Side-chain requirements of a nanobody modelled against a Claviceps cyanovirin-N domain

The surface that this nanobody covers on its target, a cyanovirin-N domain-containing protein from Claviceps, is built mainly from strands and loops, with a few helical residues. It is rich in aspartate and asparagine, and it also presents aromatic rings and exposed backbone.

Target sequence: MSFSITSQNIHLREAHLLYASCLDSEGNWQDCSFDLNDCLGNDNGSFVWDGDNFMDTAANMELDGSVLTATLLDNDGEPVGPRSIDLNERITNSNGQLMFVYYA

Starting nanobody (VHH): EVQLVESGGGVVQPGGSLRLSCAASGFTYNSNKSYWYRQAAGIERELIAAIFNSGSIQYVDSVKGRFTISRDNSENTMYLQMNSLRAEDTGLYYCARKERIYTPGYSRYGEPSWGQGTLVTVSS

A model of the two together, with the target as the first chain:
Amino acid sequence: MSFSITSQNIHLREAHLLYASCLDSEGNWQDCSFDLNDCLGNDNGSFVWDGDNFMDTAANMELDGSVLTATLLDNDGEPVGPRSIDLNERITNSNGQLMFVYYA
Amino acid sequence: EVQLVESGGGVVQPGGSLRLSCAASGFTYNSNKSYWYRQAAGIERELIAAIFNSGSIQYVDSVKGRFTISRDNSENTMYLQMNSLRAEDTGLYYCARKERIYTPGYSRYGEPSWGQGTLVTVSS
């Protein structure tokens, strides 16, 4: 379910790429990455799932465990923040692979 | 208005292959998230494959290595190649697309557009 419980060395590269070592079903660690721009957007200065390209209006991205923090622009173009989102809400470790969980 | 039409379903033996197509009218797939879902009788519709806006691809474990999603932007068509089919793959297959909703300073997506579905039956 939550990726952070079965993952280690969790970090960002290039401000938007989530990297981790993820435990697979055979007990082996797999190097994994996921581009958060594929699943996160910005809605008037707040993180939103099922969006994209969040970093286009974001700055000061930091990751603490599974919690991503950034300054976001609101609809008036004003920086607001810091804003946070827990990546465990929709990112999972599926057999050593980071995956975005879709709801239909 | 976007319309999606799935085709390519049919009856096939276990171990067989099918190639599904999803034709979209009115827009290209270049900037839209595209999905394949399936629904077996008595079960909720499940996502099986996705192409993200970046071009990255995700499959659920049950189809990984057997199914391949692709798209042809020049034909405004998405495909699902299904190999090594099993009885549990039987179901109604849908393509879906989320359209961007433009707002200042960010990009997000609206509710999905769905096709009617194409039936895949895997039986001996």
């Amino acid at each position: 379910m939550s990726f952070s419980i079965t993952s280690q060395n969790i970090h960002l590269r290039e401000a938007h790429l989530l990297y981790a070592s993820c435990l697979d079903s055979e007990g082996n660690w797999q190097d994994c990455s996921f581009d958060l721009n594929d699943c996160l957007g910005n809605d008037n200065g707040s993180f939103v799932w099922d969006g994209d390209n969040f970093m286009d209006t974001a700055a000061n991205m930091e990751l603490d465990g599974s919690v991503l923090t950034a300054t976001l622009l609101d609809n008036d173009g004003e920086p607001v923040g810091p804003r946070s989102i827990d990546l465990n809400e929709r990112i999972t470790n599926s057999n050593g692979q980071l995956m975005f969980v879709y709801y239909a | 208005e976007v319309q999606l039409v799935e085709s390519g379903g049919g009856v096939v033996q276990p171990g067989g292959s099918l190639r599904l197509s999803c034709a979209a009218s009115g827009f290209t797939y270049n900037s839209n998230k595209s999905y394949w879902y399936r629904q077996a009788a008595g079960i909720e519709r499940e996502l099986i494959a996705a192409i993200f806006n970046s071009g990255s691809i995700q499959y659920v474990d049950s189809v990984k290595g057997r199914f391949t999603i692709s798209r042809d932007n020049s034909e405004n068509t998405m495909y699902l190649q299904m190999n090594s089919l099993r009885a549990e793959d039987t179901g109604l297959y849908y393509c879906a697309r989320k359209e961007r909703i433009y707002t200042p300073g960010y990009s997000r997506y609206g509710e999905p557009s769905w096709g009617q579905g194409t039936l895949v039956t895997v039986s001996s």

Residues are numbered sequentially along each chain, not by an antibody scheme. However plausible they seem, the structures and binding effects described here are computed, and none has been measured. Each mutant is made from, and compared with, the best design so far, called the template. The first template is the starting nanobody, which has no reliable modelled position on the target.

1. The first mutant combines Y35->W in CDR1 with R100->Y in CDR3; neither original residue has contacts that can be assigned. Predicted binding is essentially unchanged. The nanobody still finds no settled position, so there is no interface to interpret, and the starting design remains the template.

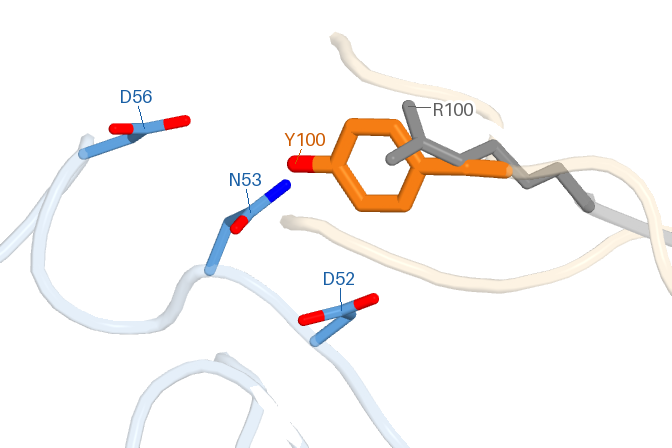
Binder substitution R100->Y, with the old side chain in gray, the new one in orange, and target residues D52, N53 and D56 in blue. The close-ups each come from a single predicted structure, whose polar contacts are dashed; the text counts only contacts that most of the models share.

2. K33->Y in CDR1 is paired with R108->K in CDR3, again with no known prior contacts. The mutant ranks higher and becomes the template. It adopts a defined pose, in which binder Y33 lies against target F100 and Y102 and binder K108 forms a salt bridge with target D43. Either aromatic packing or charge pairing could explain the gain, and this mutant does not separate them.

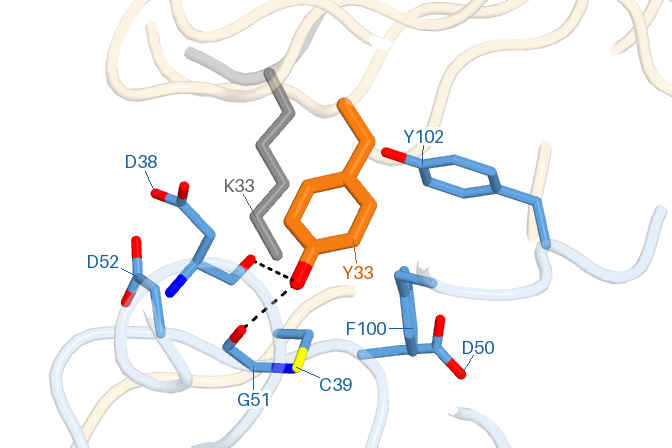
Binder K33->Y with target D38, D50, G51, F100 and Y102.

3. G105->Y places a large ring in CDR3, where the glycine only grazes target T57. Computed binding goes up, and the substitution is kept. The tyrosine rests against target T57 and N75, which suggests that it covers surface beyond the reach of a residue with no side chain.

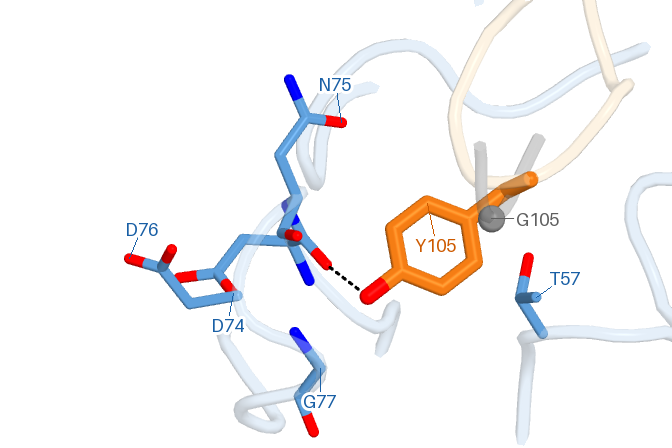
Binder G105->Y with target T57 and the segment from D74 to G77.

4. S54->H replaces a CDR2 serine that hydrogen-bonds to target D38. The substitution is predicted to be severely damaging and is discarded. No dependable pose remains. The imidazole is probably unable to take the place of the small hydroxyl beside the aspartate.

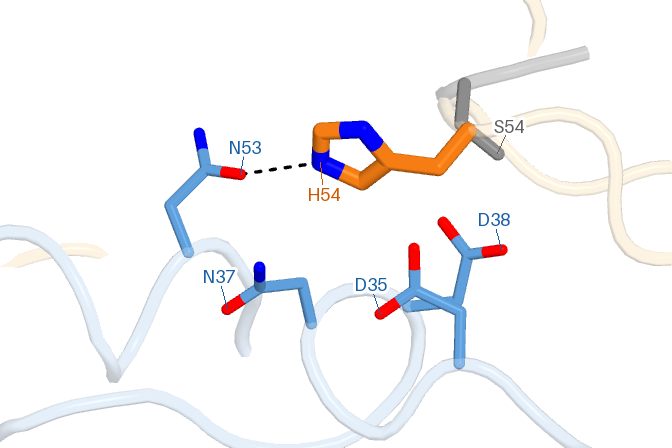
Binder S54->H with target D35, N37, D38 and N53.

5. S56->Y in CDR2 accompanies R100->H in CDR3. In the template, the serine also hydrogen-bonds to target D38, and the arginine forms a salt bridge with target D52. This mutant ranks far lower, and the template stands. The nanobody can no longer be placed with confidence. Histidine is shorter than arginine and mostly uncharged, so interactions with both aspartates may be disrupted at once.

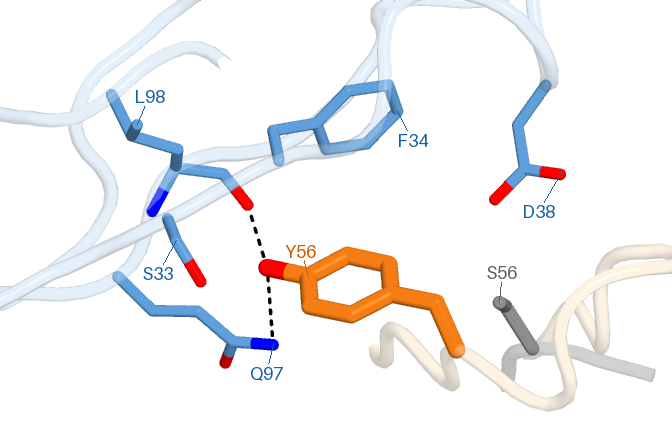
Binder S56->Y, from the double mutant, with target S33, F34, D38, Q97 and L98.

6. S56->Y is now made alone, removing the serine bonded to target D38. Predicted binding is weaker, so the serine stays. The tyrosine meets target F34, while binder D61 loses its hydrogen bond and packing with target N95, as though the ring shifts the nanobody. Because a pose survives here, R100->H probably added to the damage in the preceding mutant.

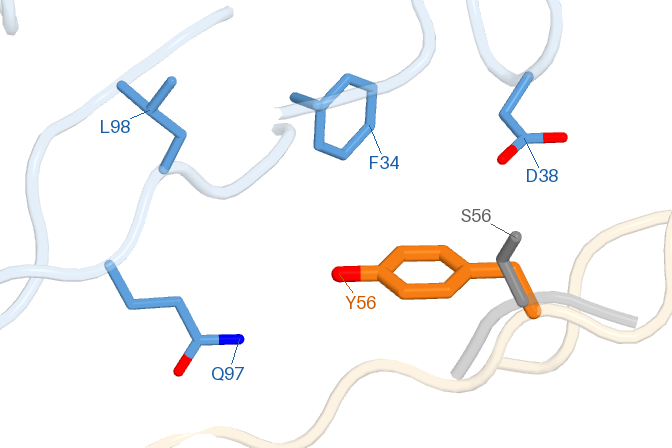
Binder S56->Y alone, with target F34, D38, Q97 and L98.

7. Y35->K alters a CDR1 tyrosine that lies against target Y102. The mutant is predicted to bind worse and is set aside. Lysine still reaches Y102, and binder S54 gains a backbone hydrogen bond to target D38, but the bonds from binder S56 to target D38 and from binder D61 to target N95 disappear. A flexible, charged chain is presumably a poorer partner for Y102 than another ring.

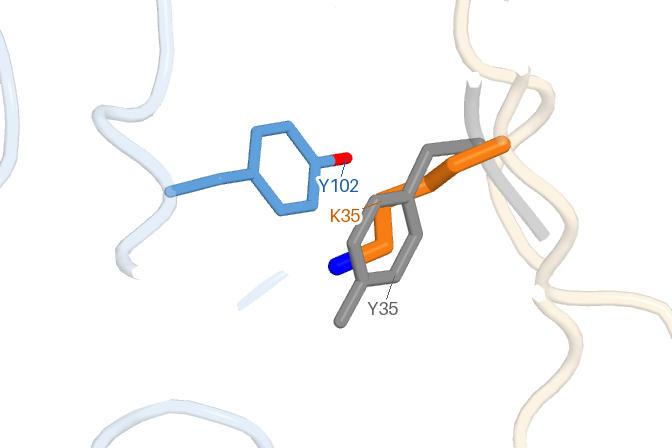
Binder Y35->K with target Y102.

8. F52->Y in CDR2 is combined with Y109->K in CDR3. The phenylalanine sits among target F34, D38, F100 and Y102, while the tyrosine covers target G51 and D52 and hydrogen-bonds to the latter. Computed binding goes down sharply, and neither substitution is kept. With no credible pose, the cause is uncertain: the added hydroxyl may crowd a largely aromatic site, or lysine may fail to reproduce the flat contact of Y109.

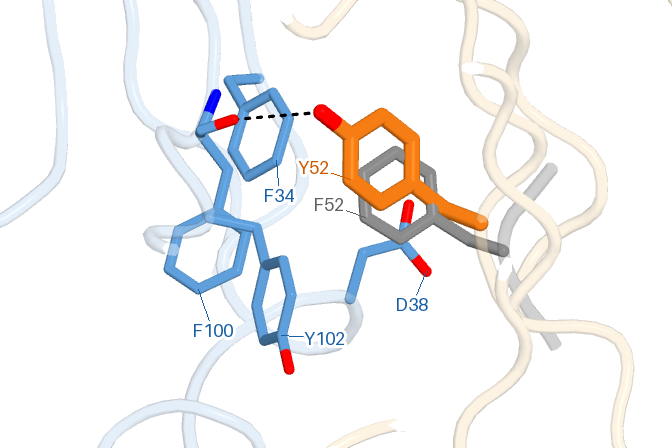
Binder F52->Y with target F34, D38, F100 and Y102.

9. S54->G removes the side chain through which this CDR2 position hydrogen-bonds to target D38. Predicted binding is much weaker, and the template is retained. The pose again becomes indeterminate. Since both a larger and a smaller residue fare badly, crowding alone is an insufficient explanation, and the serine hydroxyl itself appears to matter.

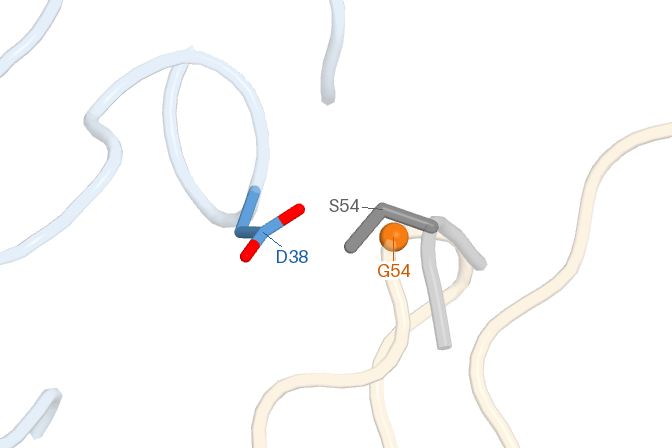
Binder S54->G with target D38.

10. K108->N exchanges the CDR3 lysine, which lies along target D43 and forms a salt bridge with it, for a shorter, neutral amide. The mutant ranks lower and is dropped. Asparagine only brushes target D43 and D50, implying that this acidic site needs the reach and positive charge of the lysine.

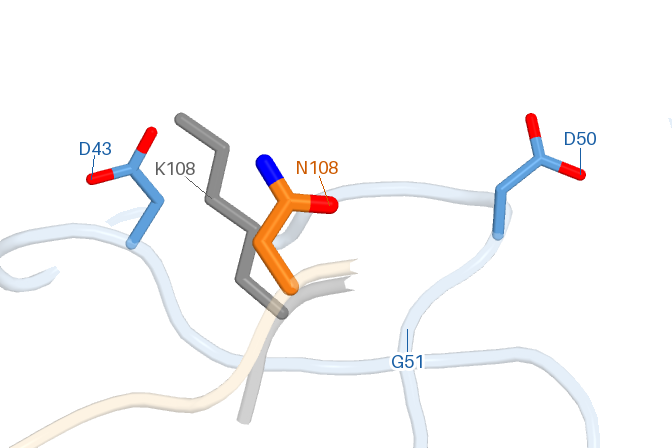
Binder K108->N with target D43, D50 and G51.

11. F52->M in CDR2 is made together with S107->K in CDR3. Binder F52 contacts target F34, D38, F100 and Y102, and the backbone of S107 hydrogen-bonds to that of target D52. The pair is predicted to be highly damaging and is not carried forward. No trustworthy pose emerges. A long side chain at 107 might obstruct the close approach of the two backbones, even on an acidic surface, although the methionine may share the blame.

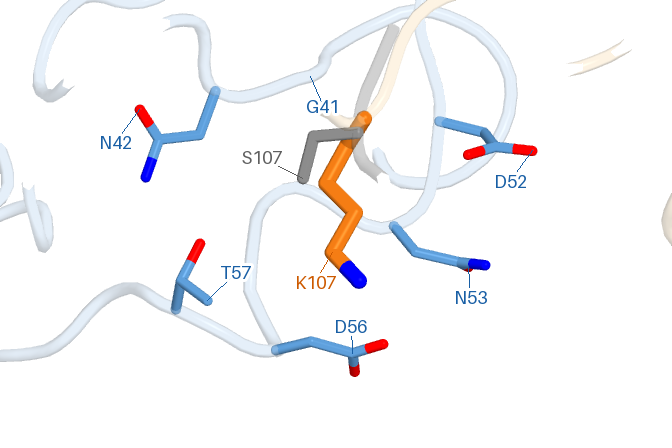
Binder S107->K with target G41, N42, D52, N53, D56 and T57.

12. Y106->G strips the ring from a CDR3 residue that has no persistent contact with the target. The substitution is predicted to be advantageous and enters the template. Glycine makes only glancing contact with target N42, and binder Y33 leaves target Y102, so the contacts do not explain the gain. One possibility is that glycine lets the loop bend in a way that seats its neighbours better.

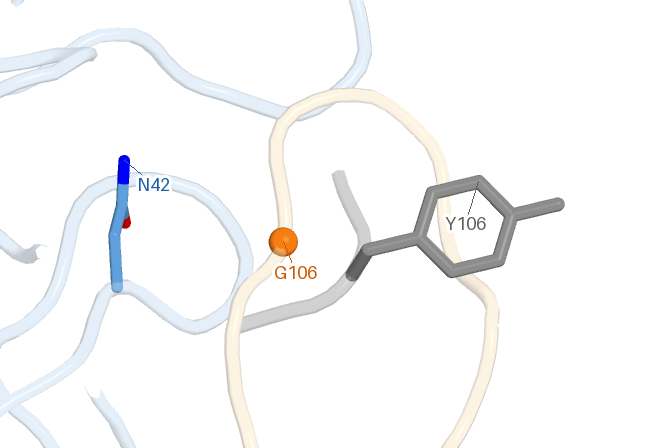
Binder Y106->G with target N42, the old binder being superimposed on the new pose.

13. P104->L and Y105->N change adjacent CDR3 residues. The proline scarcely reaches target N75, whereas the tyrosine now spreads across target T57, L73, N75, D76 and G77. This mutant is predicted to bind far worse, leaving the template unchanged. Leucine meets target N75, and asparagine contacts target L73 and D74, with hydrogen bonds involving backbone to N42, T57 and D74. Binder Y33 moves from target D50 to Y102, and binder S107 loses its backbone pairing with target N42. The new polar bonds apparently cannot offset the loss of the broad ring, the rigid proline, or both.

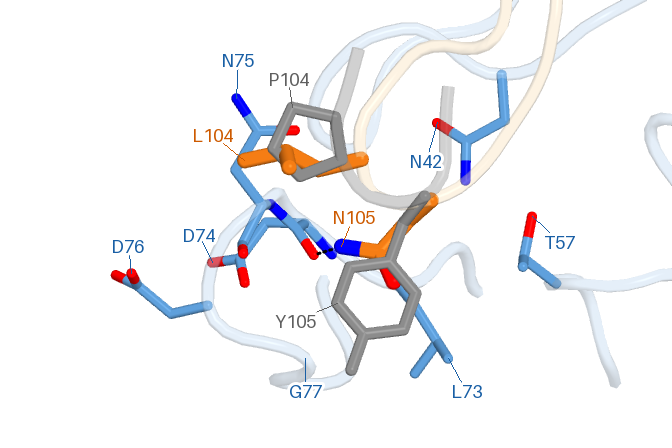
Binder P104->L and Y105->N with target N42, T57 and the segment from L73 to G77.

14. F52->V shrinks the CDR2 residue lodged among target F34, D38, F100 and Y102. It is predicted to be tolerated, with no clear gain, so the template keeps phenylalanine. Valine retains only D38 and Y102, but binder Y37 now engages target A104, and binder Q58 meets Y102. Binder Y33 and Y109 lose contacts with target D50, as does binder D61 with target N95. These gains and losses seem to balance, indicating that position 52 need not be aromatic.

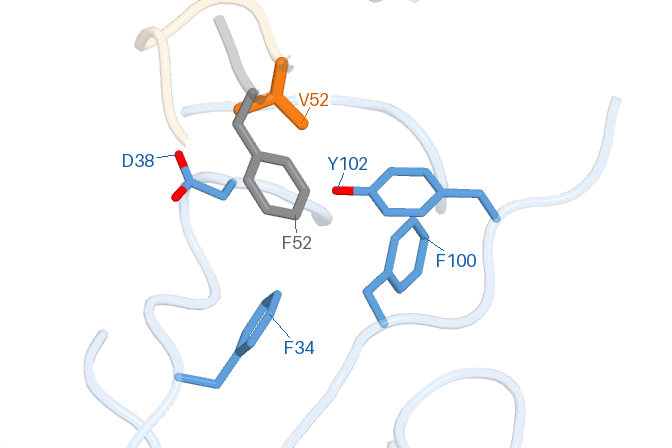
Binder F52->V with target F34, D38, F100 and Y102.

15. Y33->K restores the original CDR1 lysine, alongside K98->N in CDR3. The tyrosine lies against target D38 and D50 and hydrogen-bonds to the backbone of D38 and G51, while binder K98 forms a salt bridge with D50. Predicted binding is stronger, and both substitutions are adopted. Binder K33 only skims target D38, D50, G51 and D52, and N98 has no lasting contact. Binder Y37 gains a hydrogen bond to the backbone of target Y103, whereas binder N53, S56 and D61 lose theirs to target D52, D38 and N95, respectively. The contacts account poorly for this result. Positive charge may simply be better placed at 33 than at 98, but neither substitution is tested alone.

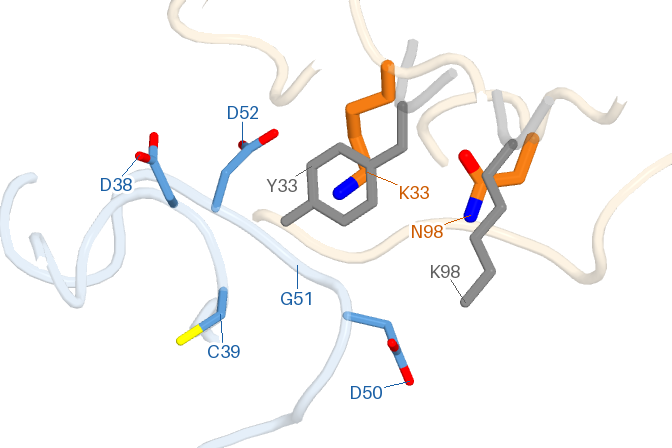
Binder Y33->K and K98->N with target D38, C39, D50, G51 and D52.

16. S34->M in CDR1 is joined by N53->S in CDR2. Binder S34 has no regular target contact, and binder N53 lightly touches the target's D52 and N53. Computed binding goes down, and the mutant is discarded. The new serine sits against target D52 and hydrogen-bonds to it, while methionine makes no stable contact. Nothing in these contacts explains the loss, though the bulkier methionine could disturb the nanobody's own packing.

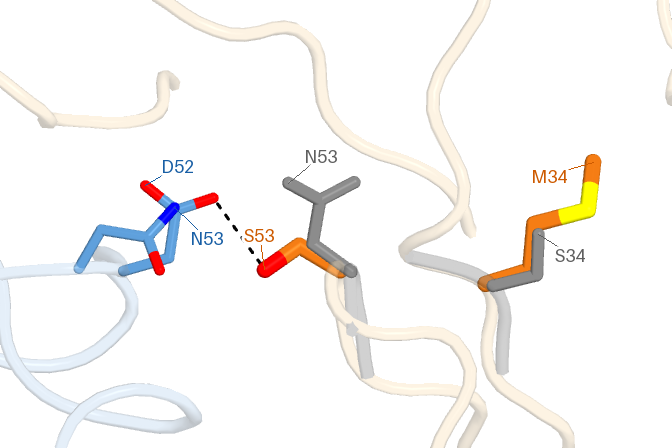
Binder S34->M and N53->S with target D52 and N53.

17. N53->R puts a positive charge at the same CDR2 position, where asparagine has only marginal contact with target D52 and N53. The mutant ranks lower, and asparagine is retained. The arginine rests on target D52, but it is binder R100 that gains a salt bridge to that aspartate. The added contacts leave the decline unexplained; the site may be fitted to asparagine's size and shape, which would also be consistent with the serine mutant.

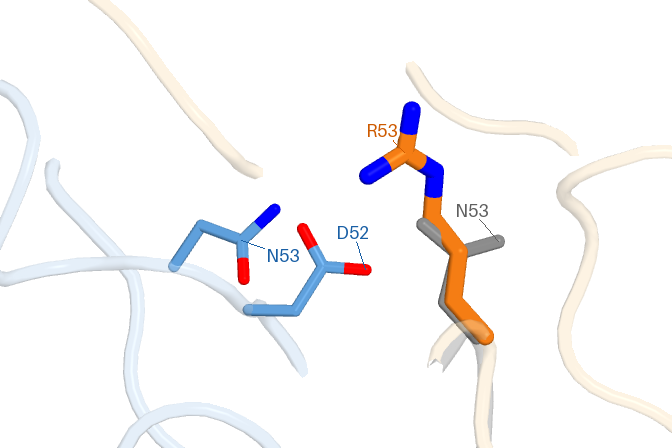
Binder N53->R with target D52 and N53.

The best design overall is mutant 15, which differs from the start by K98->N, G105->Y, Y106->G and R108->K. It ranks far higher than the starting nanobody, and its interface is predicted with confidence.

Final sequence: EVQLVESGGGVVQPGGSLRLSCAASGFTYNSNKSYWYRQAAGIERELIAAIFNSGSIQYVDSVKGRFTISRDNSENTMYLQMNSLRAEDTGLYYCARNERIYTPYGSKYGEPSWGQGTLVTVSS

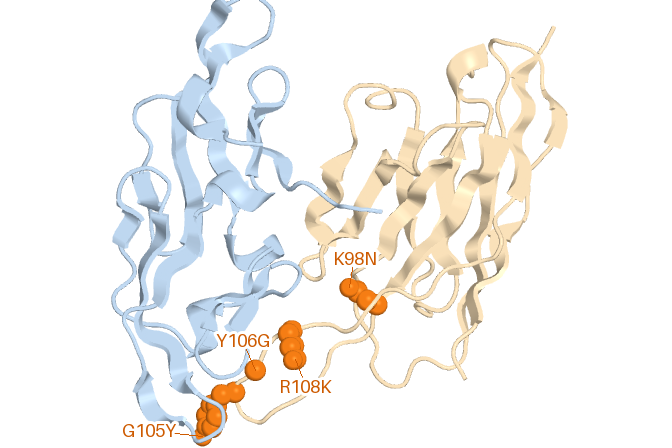
The final complex, with the target in pale blue, the binder in pale orange, and side chains that differ from the start as orange spheres.

Taken together, the predictions favor a CDR3 that fits closely against the target's polar surface. They support a broad ring at binder 105 over target T57, L73 and N75 to G77, glycine at 106, and lysine at 108 to pair with target D43. Binder S107 pairs its backbone with target N42 and D52, and binder Y109 covers G51 and D52. Both seem worth preserving, although each is varied only in a double mutant. Likewise, K33 and N98 are favored only as a pair.

Elsewhere, the predictions favor serine at binder 54 for target D38, tyrosine over lysine at 35 against target Y102, and a hydrophobic residue at 52, where phenylalanine and valine perform alike. Binder Y37, L47, A50, Q58 and K64 complete the modelled interface along the target's C-terminal stretch. The predictions argue against bulky rings at 54 and 56, against replacing P104 and Y105 together, and against adding positive charge merely because the target is acidic, as arginine at 53 illustrates.